Substitutions in an antibody Fv against BolA

Our target is the DNA-binding transcriptional regulator BolA from Haemophilus influenzae: MSIQQIIEQKIQKEFQPHFLAIENESHLHHSNRGSESHFKCVIVSADFKNIRKVQRHQRIYQLLNEELNHSIHALALHLFTPEEWKAQNETVPHSTKCAGIGR

The starting Fv, with its heavy (H:) and light (L:) chains each numbered sequentially, is: VH: QVQLVQSGAEVKKPGSSVKVSCKASGYTFTSYNMHWVRQAPGQGLEWMGIILVAAMVAYYNQRFKGRVTITADESTSTAYMELSSLRSEDTAVYYCARGKELRTPLDYWGQGTLVTVSS VL: DIVMTQTPLSLSVTPGQPASISCRSSQSLLDWDNDNALHWYLQKPGQSPQLLIYKASNRHSGVPDRFSGSGSGTDFTLKISRVEAEDVGVYYCMQSVERSLTFGQGTKLEIK

A model of the two together, with the target as the first chain:
Amino acid sequence: MSIQQIIEQKIQKEFQPHFLAIENESHLHHSNRGSESHFKCVIVSADFKNIRKVQRHQRIYQLLNEELNHSIHALALHLFTPEEWKAQNETVPHSTKCAGIGR
Amino acid sequence: QVQLVQSGAEVKKPGSSVKVSCKASGYTFTSYNMHWVRQAPGQGLEWMGIILVAAMVAYYNQRFKGRVTITADESTSTAYMELSSLRSEDTAVYYCARGKELRTPLDYWGQGTLVTVSS
Amino acid sequence: DIVMTQTPLSLSVTPGQPASISCRSSQSLLDWDNDNALHWYLQKPGQSPQLLIYKASNRHSGVPDRFSGSGSGTDFTLKISRVEAEDVGVYYCMQSVERSLTFGQGTKLEIK
């Protein structure tokens, strides 16, 4: 099972999100072909209601602690409630090439 | 030009706490992570932990068993390391050091802060 | 924890002569990207450590080409082709294959 599949399964199980997008961005960071080192995750979940942005990030980092310990170099997170997601027309910025940890 | 400037030397009594600061300049503070590494007199280097500055998430060396707290303040581009319940064996030079991402080399280091713990 | 073992622990070298430092890890330092996550630092007397070599063989910016790194997996070597007076200090290897970083015990280089 790939690192991306593990991330997806963990997030689906924990948050049952309204929307989930996971993108392997390793190719933007001078990684080897087939690398699974850099990910962008967009997670839309009602579970983020009344939770500050820092604490939303902490929940994801805790959930993915094993992958962050052994595999992932960088994880860019875009974390919204369904209300917040709708308010920004359901868009997120793309990561910049070779920029390291993105948002 | 990248610089990491640390707070000055401190003398502490056993059982107290110390908080060392590391002010970063010359780069986008949130684009890098900050590590803390210590070196006892005449000894090697010991990694203490890391803060992921963009996420404000910290990970620690288990040898310190919750005595270390690593934080950052984006508005001042400053990282902090606090070590509690000080013992004489905590006498060391404490360094902050920058890393691009998780599990990458430490490319720039602060000048070090001597913390002396004596009764 | 990944144990990093350096040999020798000290070196005394005549200026202009080569030096070689070995670093051995308790497990492979080949990461998920197939990079050797092994790095070399120099700590000159009274100074902070400075990065010399990253990912086993890449010189950090501003590092003279007389420094070179080699090795893979568990066995790594730092070489200085012609030692100069400014090269004195303690050399450390460090692994970053895991988030929890560990260093070798250091190799002190002195001029004879």

All structures and outcomes here are computational predictions, and none has been tested by experiment.

We begin with L:W32N, in CDR-L1, which ranks better than the starting design. Tryptophan lies against target S71 and hydrogen-bonds to it. Asparagine stays against S71 but bonds to the backbones of target E36 and S71, while neighbouring L:D33 gains a bond to target S37. A small amide probably suits these polar backbone groups better than a bulky ring. This mutant becomes the parent, the design that we build on and compare against.

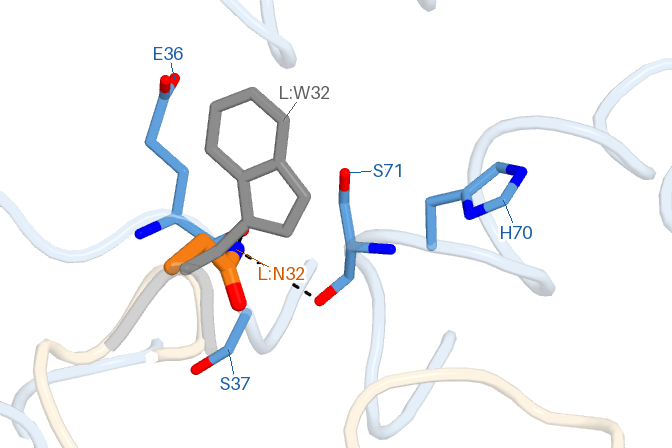
L:W32N is shown with the old side chain in gray, the new one in orange, and target E36, S37, H70 and S71 in blue. In every panel, a dashed line is a polar contact in that particular model; the text counts only contacts that most of the models share.

H:A54E + L:H60F is predicted to be tolerated, with little change in rank. Neither residue at H:54, in CDR-H2, makes steady contact. The phenylalanine in CDR-L2 meets target I101 and G102, but H:R103 and L:E98 stop packing against target H70. Gains and losses may cancel, and we keep the parent.

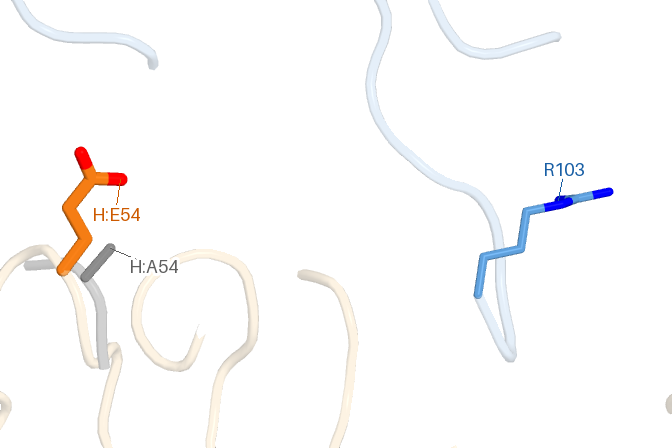
H:A54E is shown with target R103.

L:N34G + L:K55H is expected to help. Position L:34, in CDR-L1, only grazes target N32 before and after, and L:55, in CDR-L2, has no steady contact either way. Nearby, L:D31 gains a hydrogen bond to target H73. Glycine may let the loop settle differently, but the contacts do not tell us which substitution matters. Both go into the parent.

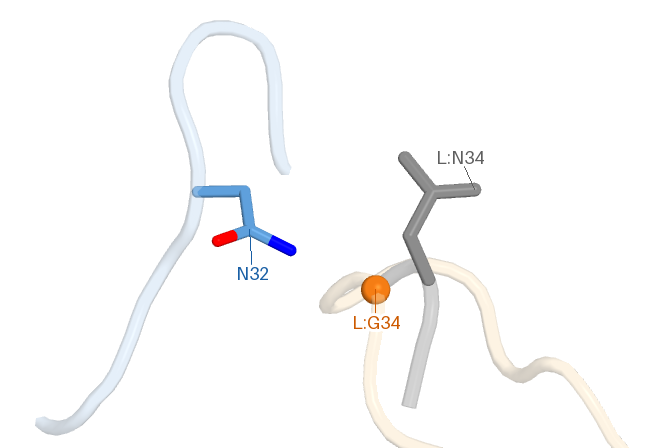
L:N34G is shown with target N32.

With H:A55W + H:L102M, predicted affinity increases. In CDR-H2, alanine touches only target Y61, whereas tryptophan spreads across the helical residues K53, V54, H57 and Y61, and its backbone bonds to Q58. H:Y59 also gains a bond to the Y61 backbone. In CDR-H3, methionine does what leucine does, packing against target L68 and H73 and bonding to H73 through its backbone. The broad ring seems the likelier contributor, though this pair alone cannot separate the two. We carry both forward.

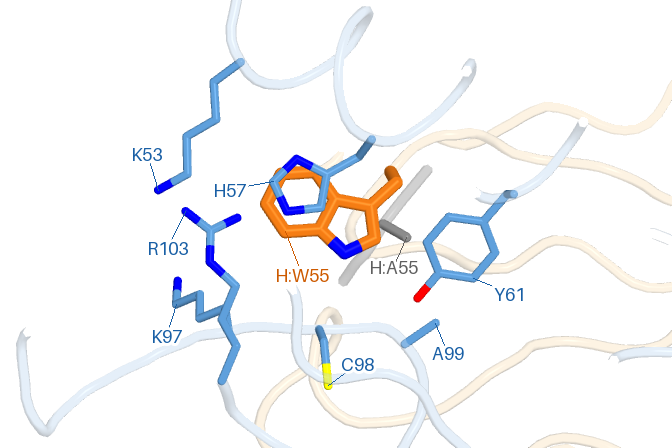
H:A55W is shown with target residues including K53, H57 and Y61.

H:E101L, in CDR-H3, ranks far worse. The parent's glutamate hydrogen-bonds to target H38 and rests against H38 and H73. With leucine, the Fv can no longer be placed reliably on the target. These histidines probably need a polar partner, so the glutamate stays.

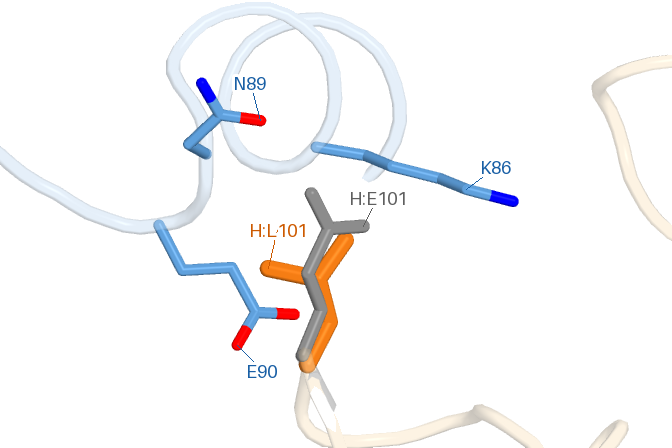
H:E101L is shown with target K86, N89 and E90, with the parent superposed on the new pose.

H:L52M, in CDR-H2, is expected to hurt. Both side chains contact target Y61, but H:M56 and H:Y59 lose their hydrogen bonds to target Q58 and Y61, and H:M102 comes off target L68. New contacts with target C98, A99 and I101 apparently do not compensate. Branched leucine may seat the loop better than flexible methionine, and we retain it.

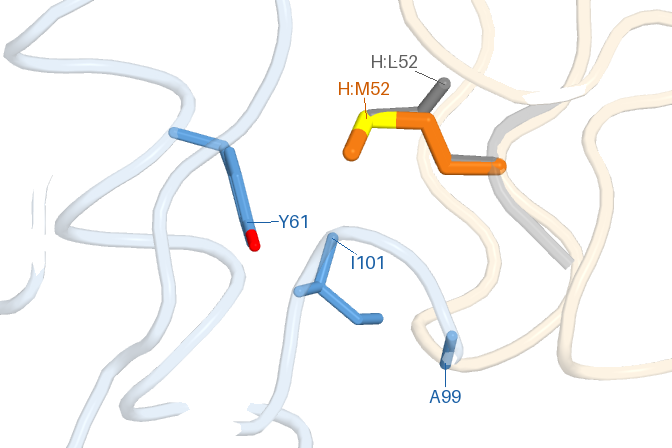
H:L52M is shown with target Y61, A99 and I101.

For H:M102L + L:E98N, predicted affinity decreases sharply. Leucine keeps target L68 and the backbone pairing with H73, but loses its other H73 contacts. In CDR-L3, glutamate lies against target H70, while asparagine merely brushes N69. The pose shifts, and H:W55 leaves target K53 and V54. Since earlier parents carry this leucine, suspicion falls on L:E98N, but it is not tested alone. Neither is kept.

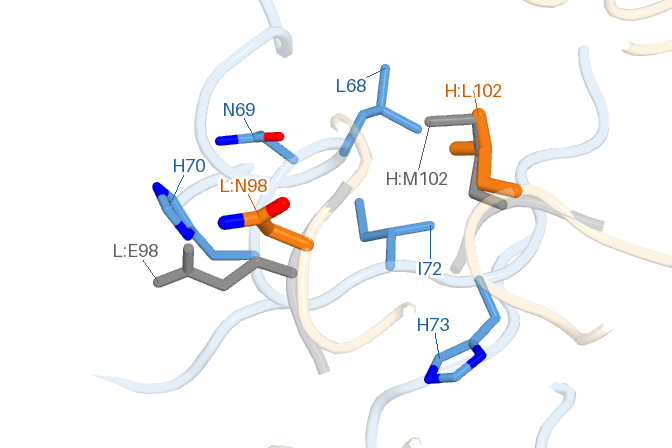
H:M102L + L:E98N is shown with target L68, N69, H70, I72 and H73.

H:R103P, in CDR-H3, is predicted to be very damaging. Arginine runs along target H70, S71 and H73 and bonds to the backbone of S71 and I72. Proline retains only the H73 contact, and H:M102 and L:D31 each lose a bond to that histidine. Proline has neither arginine's reach nor its hydrogen-bond donors, which probably explains the cost.

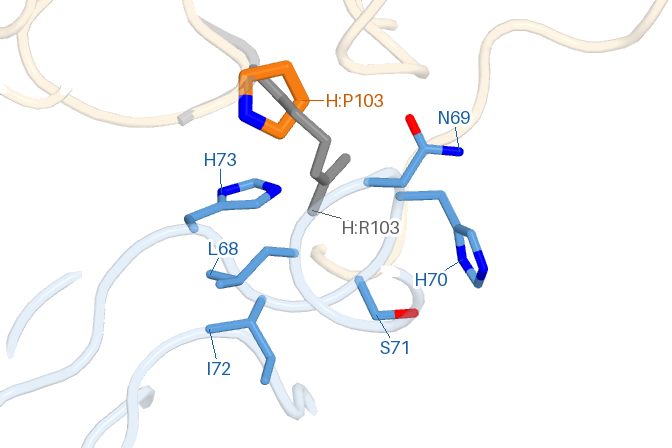
H:R103P is shown with target residues L68 through H73.

H:V57N + L:D31A ranks far below the parent. There, the CDR-H2 valine sits against target Q58 and Y61, and the CDR-L1 aspartate bonds to target H73. The mutant has no dependable pose, so the cause could be the loss of nonpolar packing, of the hydrogen bond, or of both.

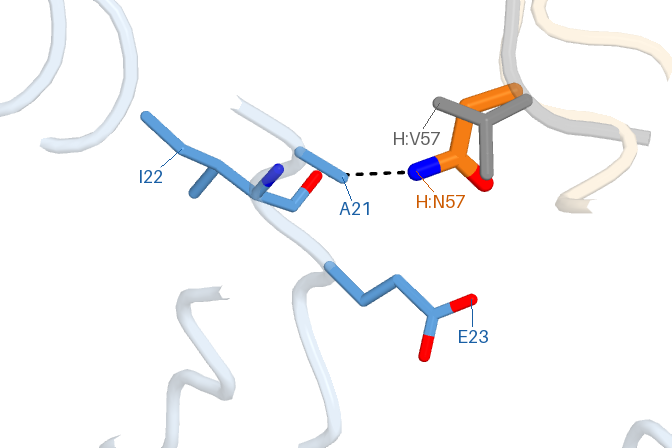
H:V57N is shown with target A21, I22 and E23, with the parent superposed on the new pose.

L:N32D + L:R99L is expected to hurt badly. L:N32 bonds to the backbone of target E36 and S71, while L:R99, in CDR-L3, bonds to target N65 and N69. The mutant's placement is too uncertain to read contacts from. Both substitutions remove side-chain hydrogen-bond donors and make the Fv more negative, and either could be responsible.

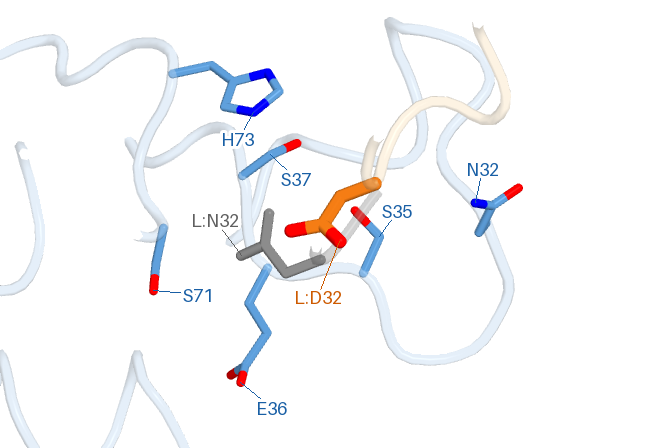
L:N32D is shown with target residues including E36, S37, S71 and H73.

L:N32T + L:R99L also ranks far worse. Threonine holds on to target S71 but loses E36. Leucine keeps the packing and backbone pairing with target N69 but loses both bonds to N65. Heavy-chain bonds to target Q58 and H73 go as well. The shared L:R99L suggests that arginine matters, although L:32 changes in both mutants too.

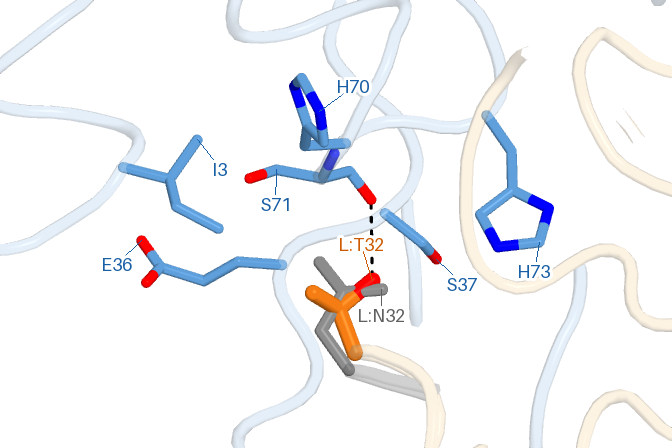
L:N32T is shown with target residues including E36, H70, S71 and H73.

With H:W55A, predicted affinity decreases. Alanine still touches target Y61 but gives up K53, V54, H57 and Q58, and H:Y59 loses its bond to the Y61 backbone. CDR-L1 gains bonds to target S31 and N32, apparently too little to make up the difference. Because H:M102 is unchanged, this reversal isolates the benefit of tryptophan, which remains in the parent.

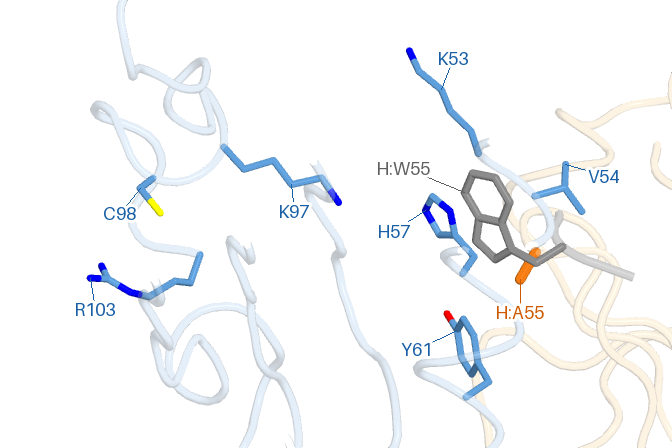
H:W55A is shown with target residues including K53, V54, H57 and Y61.

H:M102P is predicted to be severely damaging. Methionine packs against target L68 and H73 and makes backbone hydrogen bonds to H73, whereas proline hardly reaches that histidine. Neighbouring H:E101 also loses its H73 contact. Proline lacks a backbone NH and constrains the loop, so it probably cannot support this pairing.

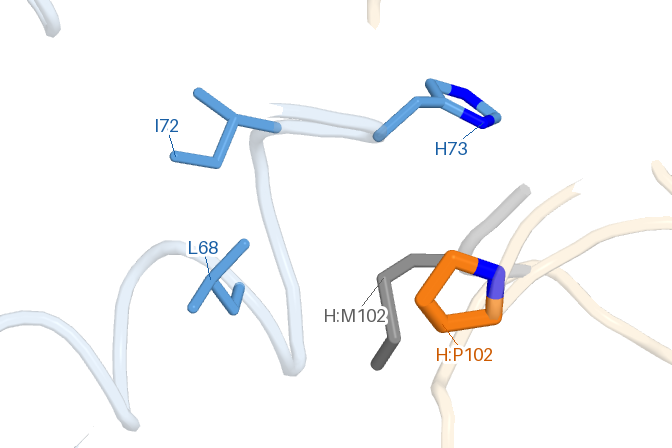
H:M102P is shown with target L68, I72 and H73.

H:W55N + H:M102R ranks much worse. The parent's tryptophan covers the target helix around V54 and H57, and its methionine lies against target L68 and H73. No trustworthy pose emerges for the mutant. Polar or charged groups may suit these packing sites poorly, but we cannot divide the cost between them.

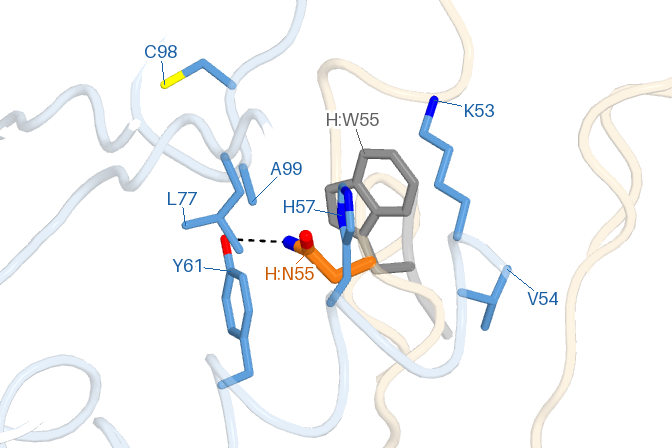
H:W55N is shown with target residues including K53, V54, H57 and Y61.

H:V57Y + L:S100T leaves predicted affinity about the same. Tyrosine preserves valine's contacts with target Q58 and Y61 and adds Q62. In CDR-L3, serine and threonine both just skim target N69. There seems to be room for a ring at H:57, but the pair brings no clear gain, and the parent stands.

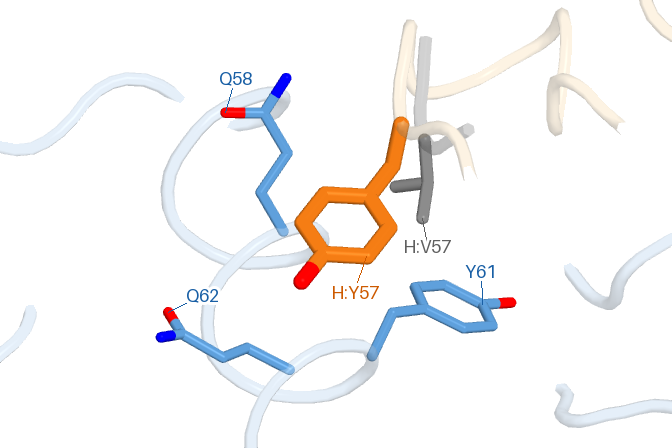
H:V57Y is shown with target Q58, Y61 and Q62.

L:E98S + L:R99S is expected to hurt greatly. In the parent, these long CDR-L3 residues together engage target N65, N69 and H70. With two serines, the complex cannot be modelled with confidence. Serine is probably too short to make the same contacts, at one position or both.

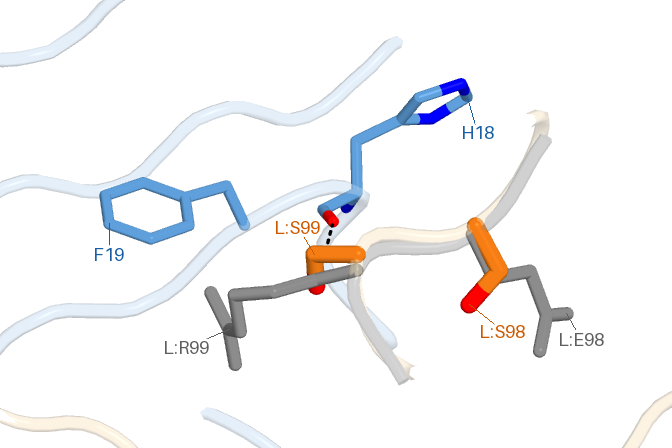
L:E98S + L:R99S is shown with target H18 and F19, with the parent superposed on the new pose.

For H:W55V + L:R99L, predicted affinity decreases steeply. The pair removes both the ring that spans target K53 to Y61 and the arginine that bonds to target N65, and the resulting pose is unreliable. Two separate footholds are plausibly weakened at once.

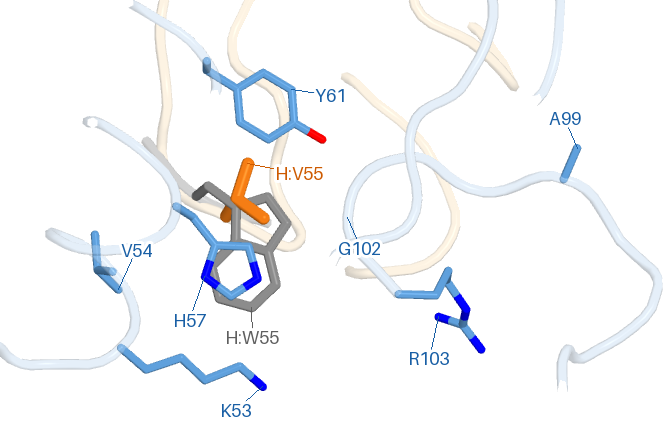
H:W55V is shown with target residues including K53, V54, H57 and Y61.

The best design overall is therefore the parent carrying H:A55W + H:L102M + L:W32N + L:N34G + L:K55H. It ranks far better than the start, and its interface is predicted with confidence. Its sequence is: VH: QVQLVQSGAEVKKPGSSVKVSCKASGYTFTSYNMHWVRQAPGQGLEWMGIILVAWMVAYYNQRFKGRVTITADESTSTAYMELSSLRSEDTAVYYCARGKEMRTPLDYWGQGTLVTVSS VL: DIVMTQTPLSLSVTPGQPASISCRSSQSLLDNDGDNALHWYLQKPGQSPQLLIYHASNRHSGVPDRFSGSGSGTDFTLKISRVEAEDVGVYYCMQSVERSLTFGQGTKLEIK

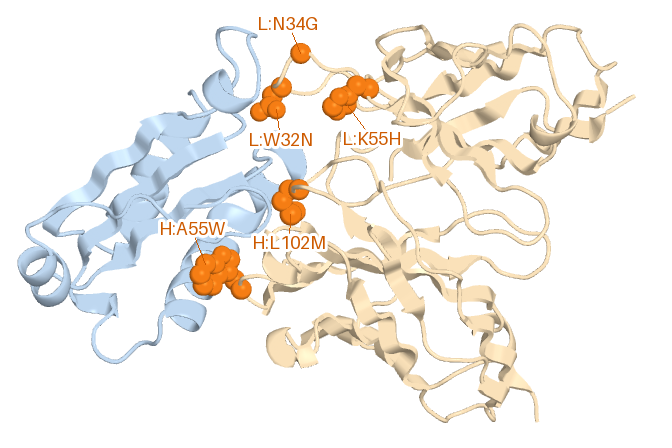
The final complex is shown with the target in pale blue, the Fv in pale orange, and side chains that differ from the start as orange spheres.

So what does BolA want from a binder? On the target helix from K53 to Y61, the predictions favor broad packing by CDR-H2: tryptophan at H:55, leucine over methionine at H:52, and valine at H:57, where tyrosine also appears tolerated. Around target H38 and L68 to H73, they favor a CDR-H3 with glutamate at H:101, a nonpolar residue with a free backbone NH at H:102, and arginine at H:103 to reach the target backbone.

In the light chain, they favor a small amide over a bulky ring at L:32. They also support keeping L:D31 for target H73, L:E98 for H70, and L:R99 for N65 and N69, although that evidence comes from paired substitutions. They argue against proline at H:102 or H:103, shrinking H:55, and trading the charged interface residues for short or nonpolar ones.